# Editing a minibinder against the ADP-ribose pyrophosphatase YjhB

The surface this binder covered on YjhB, a NUDIX-family ADP-ribose pyrophosphatase from Actinomycetes, comprised a helix near the C-terminus, the loop leading into it and several neighbouring strands.

Target sequence: MPAILLRAGSPFAQVWWRIRRPTTFGVKALVRQADGRFLVVRHSYADTRRWALPGGGYKPARETPAEAAARELHEELGLVLAPESFTVLDTTVTTLEGKHDTLTILTALATSDAFTLSPELAEARWLTSLDELGDAPLSQWLLRALARAN

Starting binder, 69 residues in three helices: QPLPSSRELRAEFDRRLRYYSRRRRREASSAGPRNPEERLEFLSPERTAFFKRLVALIQAQKAAERAAQ

This is the structural model for those sequences.
């Protein structure tokens, strides 16, 4: 592959990445408090106005979905939760542009509401209800998690 | 007329979300987000409001079902 086509940010790199995009695995975590509050975040990049669940990508050969969720929560928010504290709410496999994307939504109870934001996150909040966010855009994965939580 | 169960409401949530997910917004020409959640976000503000209301109904119905047990 020509080196110019692989430069980050170039028009050629964008086309090449779209054609050759690998299969991906991701986790999203609905972290709740005993009082019913749940944690939402906004990212510092991409769609920065959208409220979403914390989480990220992982390699299934290296860790389970629960291990990935625990790692991402620690990395993004400084939360310390054992992998065994997570329960899977849903796993979705979606085909987009010929690629398979697997996303696992997990839930856990936190014992602390304190967090420290990584630079990846612009904001994090504990909510009692989505109404607290007014008309803000919301991630479909946040909505899916809440539809499935007890 | 009896209200749908929380299970039926969740099935409707899933059917509707699959419908709108097929209406992909775009694959941006610039460097895009890498994780699957960001790749698959397709909801407009109007559709978000609809699903937000449906989530509220599901939660209310779950609470009613628990109280009836």
């Amino acid at each position: 592959m020509p080196a110019i086509l692989l430069r980050a940010g170039s028009p050629f790199a964008q086309v090449w990445w779209r054609i050759r995009r690998p299969t991906t695995f991701g986790v999203k975590a609905l972290v709740r408090q005993a009082d019913g509050r749940f944690l939402v975040v906004r990212h510092s990049y991409a769609d920065t106005r959208r409220w979403a669940l914390p989480g990220g990508g992982y390699k299934p050969a290296r860790e389970t979905p629960a291990e990935a969720a625990a790692r991402e929560l620690h990395e993004e928010l400084g939360l310390v939760l054992a992998p065994e504290s997570f329960t899977v709410l849903d796993t979705t496999v979606t085909t987009l542009e010929g690629k398979h994307d697997t996303l696992t939504i997990l839930t856990a109870l936190a014992t602390s509401d304190a967090f420290t934001l990584s630079p990846e996150l612009a904001e994090a909040r504990w909510l009692t209800s989505l109404d607290e966010l007014g008309d803000a855009p919301l991630s479909q994965w946040l909505l899916r998690a809440l539809a499935r939580a007890n | 007329q009896p209200l749908p169960s929380s299970r039926e409401l969740r099935a409707e949530f899933d059917r509707r979300l699959r419908y709108y997910s097929r209406r992909r917004r775009r694959e941006a020409s610039s460097a895009g987000p890498r994780n699957p959640e960001e790749r698959l976000e397709f909801l407009s503000p109007e559709r978000t409001a609809f699903f937000k209301r449906l989530v509220a109904l599901i939660q209310a119905q779950k609470a009613a079902e628990r109280a009836a047990q």

All structures and binding changes described here were computed by structure prediction, and none was measured. Each mutant was made from the best design so far, and its edits were kept only if it improved on that design.

## A28V/E37H

The binder's Ala28, in a loop, grazed target Arg18, while its Glu37, in helix 2, lay against target Trp141 and formed a salt bridge with Lys28. The predicted effect of A28V/E37H on binding was favorable, and both edits were kept.

Val28 found no lasting partner. In a shifted pose, His37 hydrogen-bonded to target Asp101, rested against Leu103 and Trp141, and added a backbone hydrogen bond to Trp141. A small polar ring plausibly suited this mix of acidic and hydrophobic groups, though neither edit was tested alone.

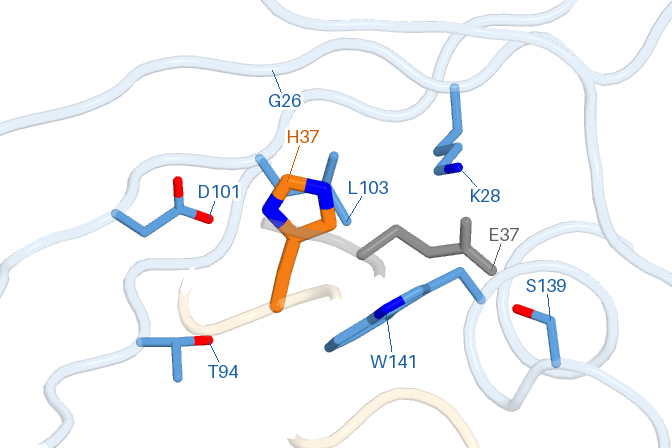
E37H near target Lys28, Asp101, Leu103 and Trp141, with the old side chain gray, the new one orange and target residues blue. The close-ups each come from a single predicted structure, whose polar contacts are dashed; the description keeps to bonds found in a majority of the models.

## S21L/E41M

The binder's Ser21, in helix 1, brushed target Gln140. Its Glu41, in helix 2, touched target Trp141 and hydrogen-bonded to Ser139 and the Gln140 backbone. Modelled binding regressed from the best design so far.

Leu21 settled against Gln140, but Met41 retained only packing with Ser139. Methionine cannot replace a carboxylate's hydrogen bonding, which may explain the loss.

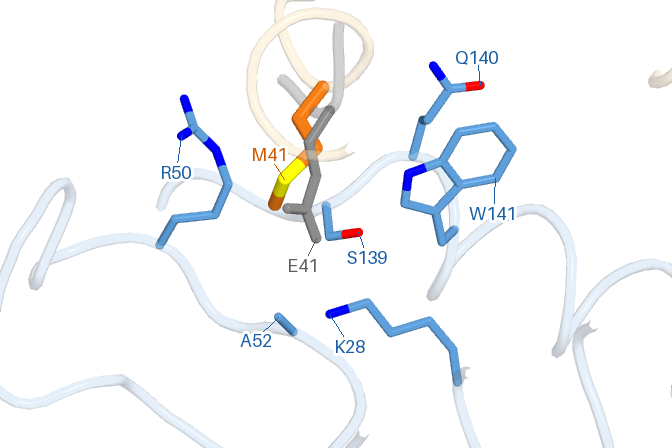
E41M beside target Ser139, Gln140 and Trp141.

## S21P

This edit replaced only binder Ser21, with its faint contact to target Gln140. Predicted binding was on par with the best design so far, so serine stayed.

Pro21 made no stable contact, while binder Glu41 gained salt bridges to target Lys28 and Arg50. Proline usually strains a helix, but no net cost appeared here.

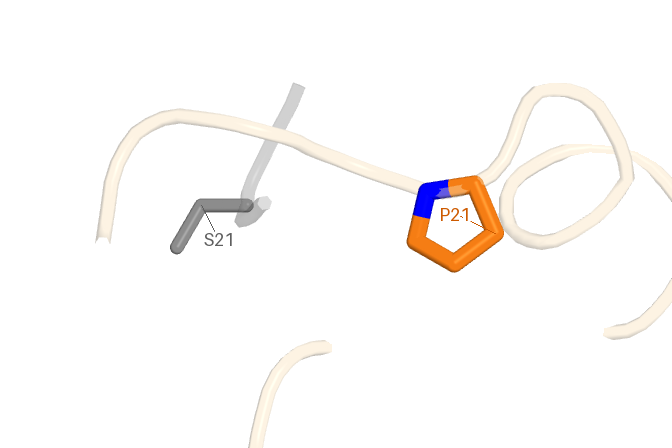
S21P, with the old binder laid onto the new pose and no target residue close enough to draw.

## R10K/R39M

The binder's Arg10, in helix 1, leaned on target Arg148. Its Arg39, in helix 2, touched target Leu96 and paired with Glu97. The mutant was predicted to bind more loosely and was dropped.

Lys10 only skimmed target Ala147, and Met39 kept Leu96 but lost the salt bridge. Either loss could have been responsible.

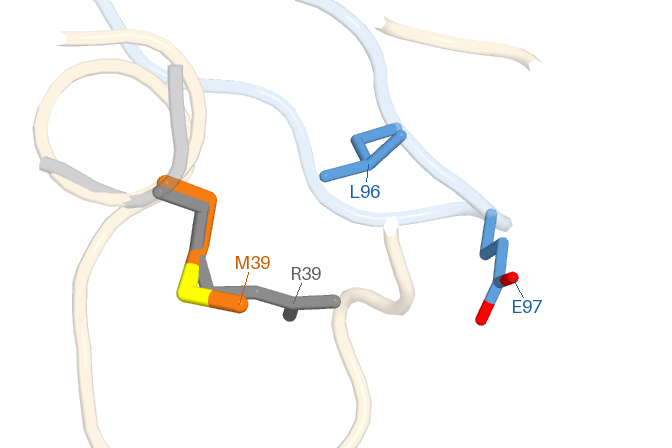
R39M beside target Leu96 and Glu97.

## R10L

Binder Arg10, still against target Arg148, was now changed alone. According to the prediction, R10L made the binder better at holding the target, and it was carried forward.

Leu10 contacted both Ala147 and Arg148 on the target helix. Leucine probably fitted the alanine methyl and the arginine's hydrocarbon stem without bringing two positive charges together.

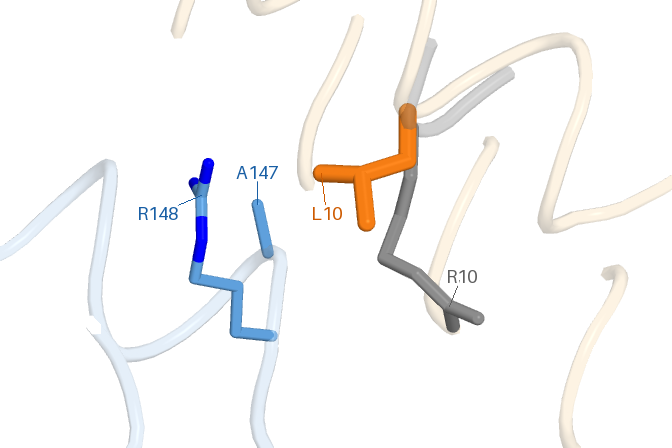
R10L beside target Ala147 and Arg148.

## V28A/S30G

In the binder's first connecting loop, Val28 by now rested on target Leu96, and Ser30 grazed target Glu97. The computed effect on binding was neutral, and neither edit was kept.

Ala28 let go of Leu96, and Gly30 remained marginal. The valine contact seemed dispensable, although gains elsewhere may have compensated.

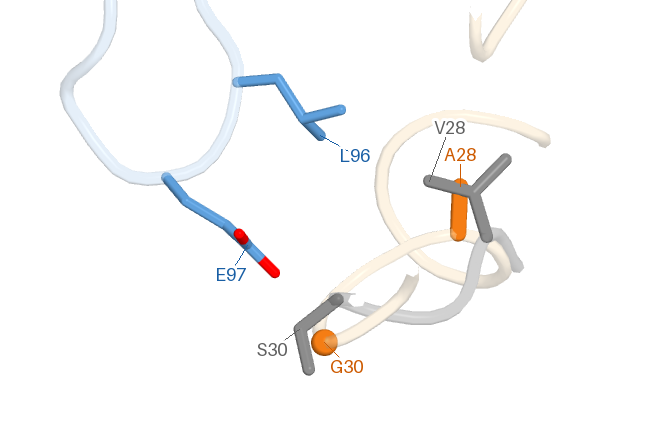
V28A/S30G near target Leu96 and Glu97.

## V28A/T48S

Binder Val28, on target Leu96, was changed together with helix 3's Thr48, which touched target Leu138. The prediction was an improvement on the best design so far, so both edits were kept, restoring the original alanine.

This time Ala28 held Leu96. Ser48 fitted against target Pro137 and Leu138 and hydrogen-bonded to the Leu138 backbone, as did the backbone of binder Leu43. The smaller serine may have let this target loop nestle closer. The previous mutant made T48S the likelier cause, without isolating it.

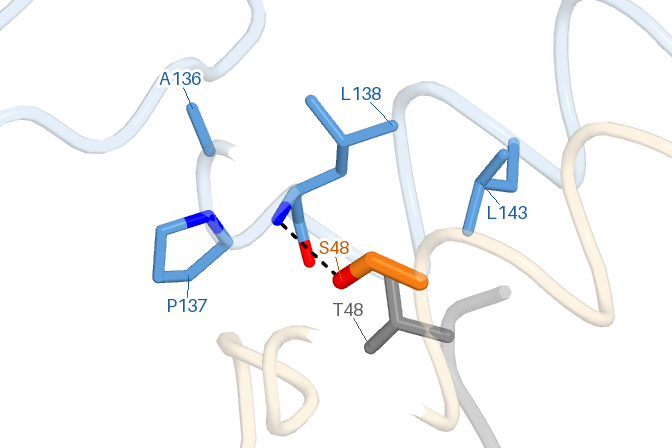
T48S beside target Ala136, Pro137, Leu138 and Leu143.

## L17S/I58S

The binder's Leu17, in helix 1, lay across target Gln140 and Arg144, while Ile58, in helix 3, scarcely reached target Ala147. Binding was expected to be far looser, and the mutant was discarded.

Ser17 hydrogen-bonded to Arg144, and Ser58 stayed peripheral. A hydrogen bond was probably a poor exchange for leucine's packing, though losing either hydrophobic side chain might also have loosened the binder's fold.

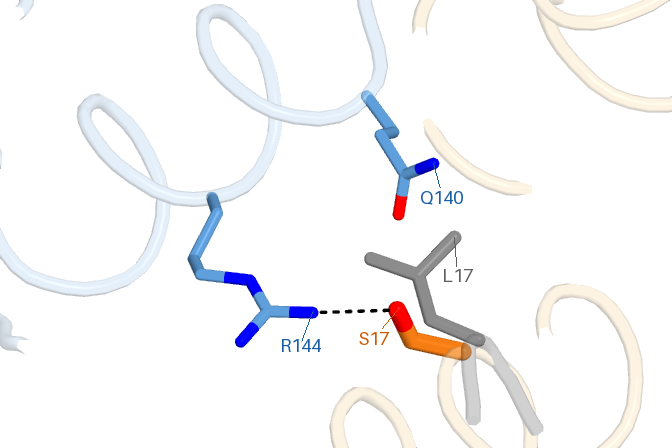
L17S beside target Gln140 and Arg144.

## L43I/K62Y

Binder Leu43, in the loop after helix 2, touched target Gln140 and shared a backbone hydrogen bond with Leu138. Binder Lys62, in helix 3, bonded to the target backbone at Ala147 and Ala149. The mutant was predicted to bind much like the best design so far and was not kept.

Ile43 added target Leu143. Tyr62 kept the Ala147 bond and lay along target Ala149 and Asn150. Extra contact thus brought no evident benefit.

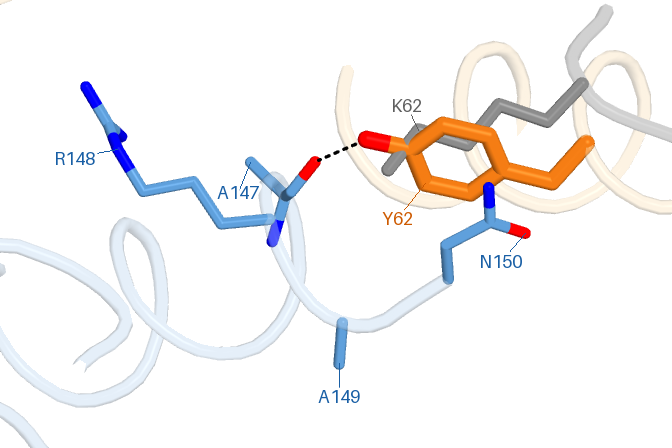
K62Y beside target Ala147, Arg148, Ala149 and Asn150.

## H37Y/S48W

Binder His37 sat among target Asp101, Leu103 and Trp141, and binder Ser48 bonded to the target's Leu138 backbone. The modelled outcome was a large regression, so both original residues stayed.

The pose shifted, leaving Tyr37 against target Ala46 instead. Trp48 spread over target Asp135, Ala136 and Pro137 without the hydrogen bond. Both replacements were probably too bulky, though their effects could not be separated.

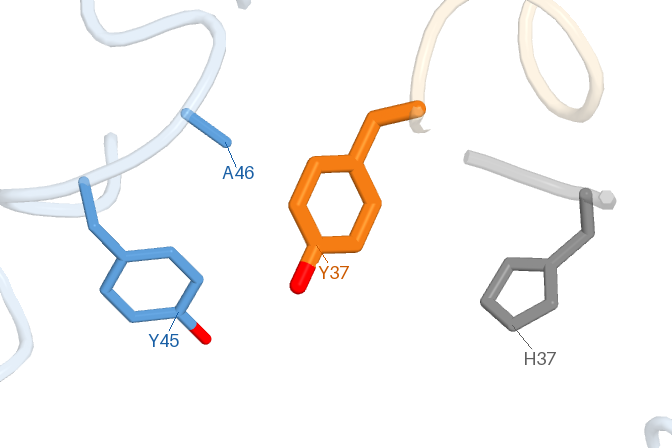
H37Y near target Tyr45 and Ala46, with the old binder laid onto the new pose.

## E41A/L43I

Binder Glu41 formed a salt bridge with target Lys28 and a hydrogen bond with Ser139, while binder Leu43 met target Leu138 and Gln140. Predicted binding was looser, and the edits were dropped.

Ala41 touched target Arg50 and kept its backbone bond to Gln140, but lost both polar side-chain interactions. Ile43 again reached target Leu143. Since L43I had appeared in a neutral mutant, suspicion fell on removing the glutamate, as in S21L/E41M.

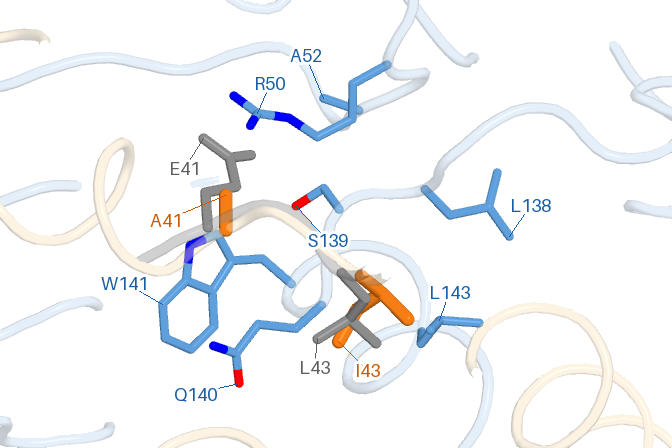
E41A/L43I near target Arg50, Leu138, Ser139, Gln140 and Leu143.

## F13A/D14N

In binder helix 1, Phe13 covered target Leu143, Arg144 and Ala147, and Asp14 formed a salt bridge with target Arg148. The mutant was predicted to bind far more loosely and was rejected.

Ala13 had no persistent contact, and Asn14 only brushed the two arginines. Losing an aromatic ring and a charge pair together probably undermined the grip on the target helix.

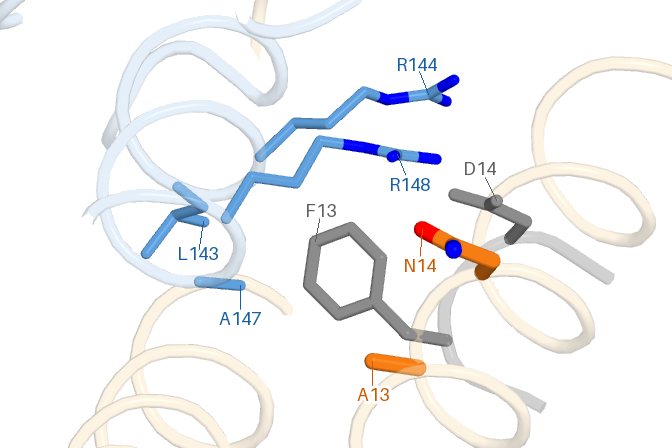
F13A/D14N facing target Leu143, Arg144, Ala147 and Arg148.

## S29K

The binder's loop residue Ser29 made only glancing contact with target Glu97. According to the prediction, S29K made the binder worse at holding the target, so serine stayed.

Lys29 found no steady partner, despite the nearby acid. The contacts did not explain the decline.

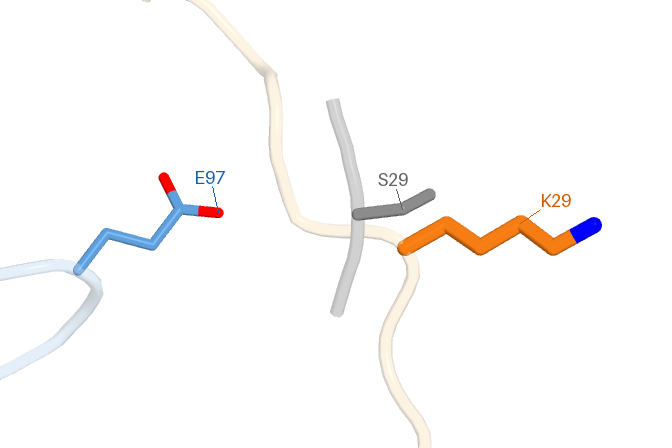
S29K near target Glu97.

## Y19E/R25L/S29K

In binder helix 1, Tyr19 had no regular target contact and Arg25 lay on target Leu96, while binder Ser29 still skimmed target Glu97. The computed effect was favorable, and all three edits were kept.

Leu25 covered both Thr94 and Leu96 on a target strand, whereas Glu19 and Lys29 made little or no contact. Because S29K alone had been unfavorable, the gain probably came from the other edits. Leucine's hydrophobic packing was the visible candidate, but an indirect effect of Glu19 remained possible.

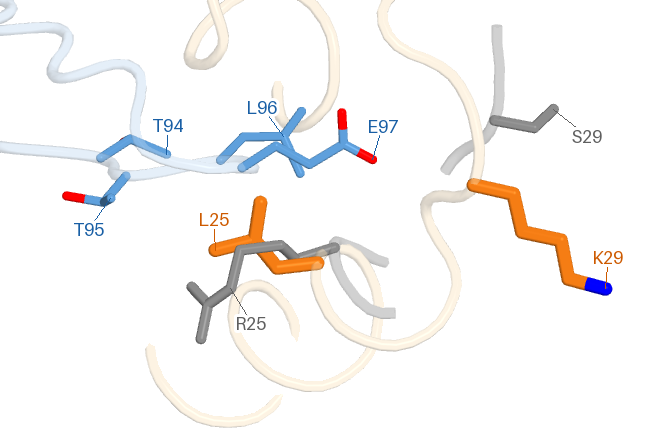
R25L/S29K along target Thr94, Thr95, Leu96 and Glu97.

## F42I

Binder Phe42, just after helix 2, touched target Arg50, Ala52, Leu138 and Ser139. Modelled binding showed essentially no change from the best design so far, and phenylalanine was retained.

Ile42 reached only Arg50. New contacts from binder His37 to target Thr94 and Thr102 may have offset the loss.

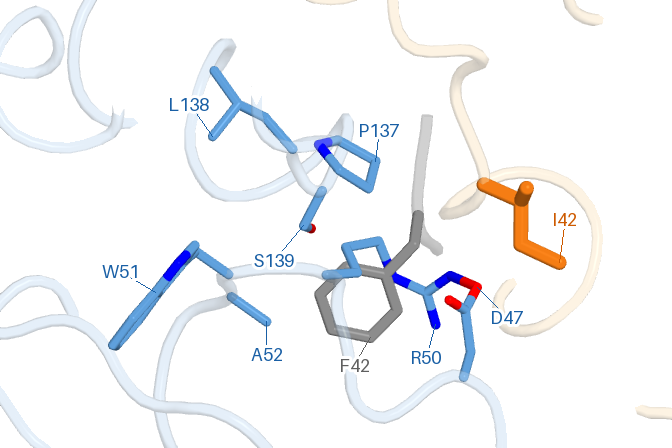
F42I near target Arg50, Ala52, Leu138 and Ser139.

## L10K/P33E/R34T

Binder Leu10 rested on target Ala147 and Arg148, while the binder's loop residues Pro33 and Arg34 grazed target Lys99. Binding was expected to be looser, and the mutant was set aside.

Lys10 lost Ala147 and placed a positive charge beside Arg148. Glu33 met target Trp17, and Thr34 brushed target Arg21. Repulsion would fit the earlier preference for leucine at position 10, although the loop edits may have contributed.

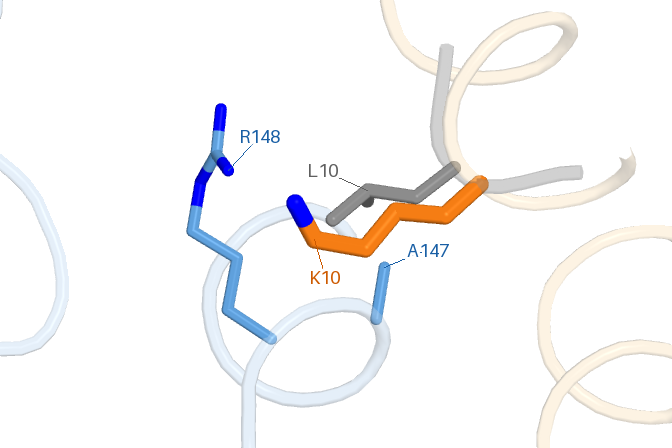
L10K beside target Ala147 and Arg148.

## K52R

Binder Lys52, in helix 3, touched target Leu130, paired with Asp131 and hydrogen-bonded to the Gly134 backbone. K52R was predicted to bind about as tightly as the best design so far and was not adopted.

Arg52 reproduced these contacts, suggesting that either long, positive side chain could serve.

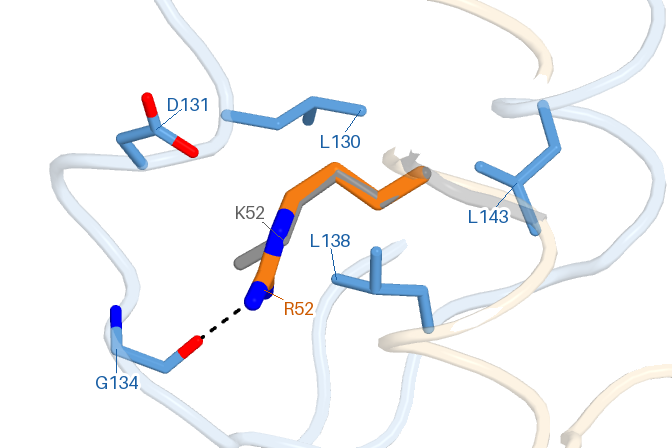
K52R beside target Leu130, Asp131 and Gly134.

## S30G/L43P

Binder Ser30 hardly reached target Glu97, while binder Leu43 touched target Gln140 and bonded to the Leu138 backbone. According to the prediction, the pair left the binder no better or worse at holding the target, and neither was kept.

Neither new residue held a contact, and proline has no backbone NH to donate. Gains elsewhere, including a salt bridge from binder Glu38 to target Arg50, perhaps compensated.

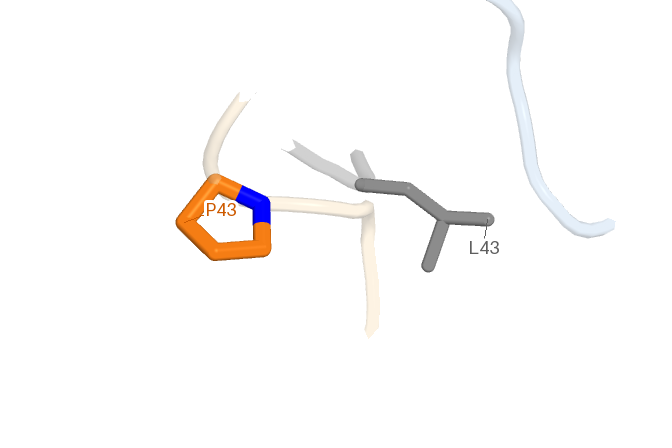
L43P, with the old binder laid onto the new pose and no target residue near enough to draw.

## F51L

Binder Phe51, in helix 3, sat against target Leu143. The predicted effect of F51L was unfavorable, so phenylalanine stayed.

Leu51 still touched Leu143, but binder Phe42 lost target Ala52 and Leu138. The larger ring may have braced the neighbouring binder loop.

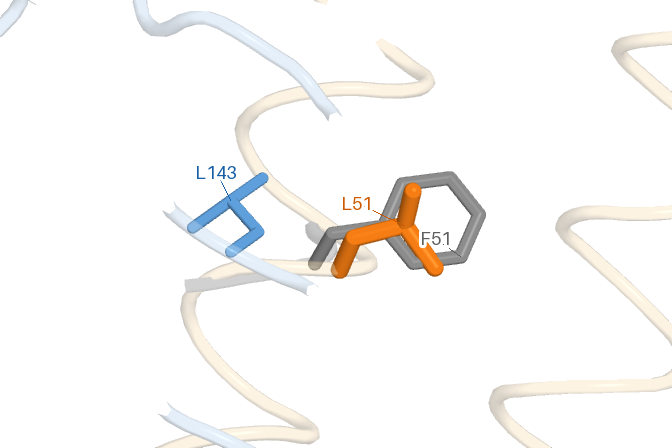
F51L beside target Leu143.

## What the target wants from a binder

The best design overall came from the Y19E/R25L/S29K mutant. It carried R10L/Y19E/R25L/S29K/E37H/T48S relative to the start and was predicted to bind far better, with a confidently modelled interface.

Final sequence: QPLPSSRELLAEFDRRLREYSRRRLREAKSAGPRNPHERLEFLSPERSAFFKRLVALIQAQKAAERAAQ

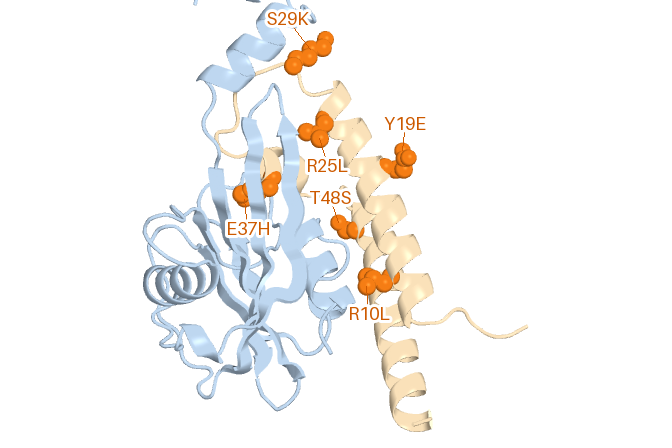
The final complex, with the target pale blue, the binder pale orange and side chains that differ from the start as orange spheres.

Along the target's last helix, the predictions favored a hydrophobic binder face of Leu10, Phe13, Leu17 and Phe51, with Asp14 opposite target Arg148. Over the strands, they favored leucine at binder position 25 and histidine at 37. Around the loop entering that helix, they favored glutamate at 41 for target Lys28 and Ser139, a small hydroxyl side chain at 48 for the target's Leu138 backbone, and lysine or arginine at 52 for target Asp131. Many of these preferences were inferred from combined edits.

The predictions argued against positive charge at binder position 10, stripping side chains from the hydrophobic face, removing the acid at 41, and placing bulky aromatics at 37 and 48 together. Binder positions 30, 42, 43 and 62 appeared more tolerant.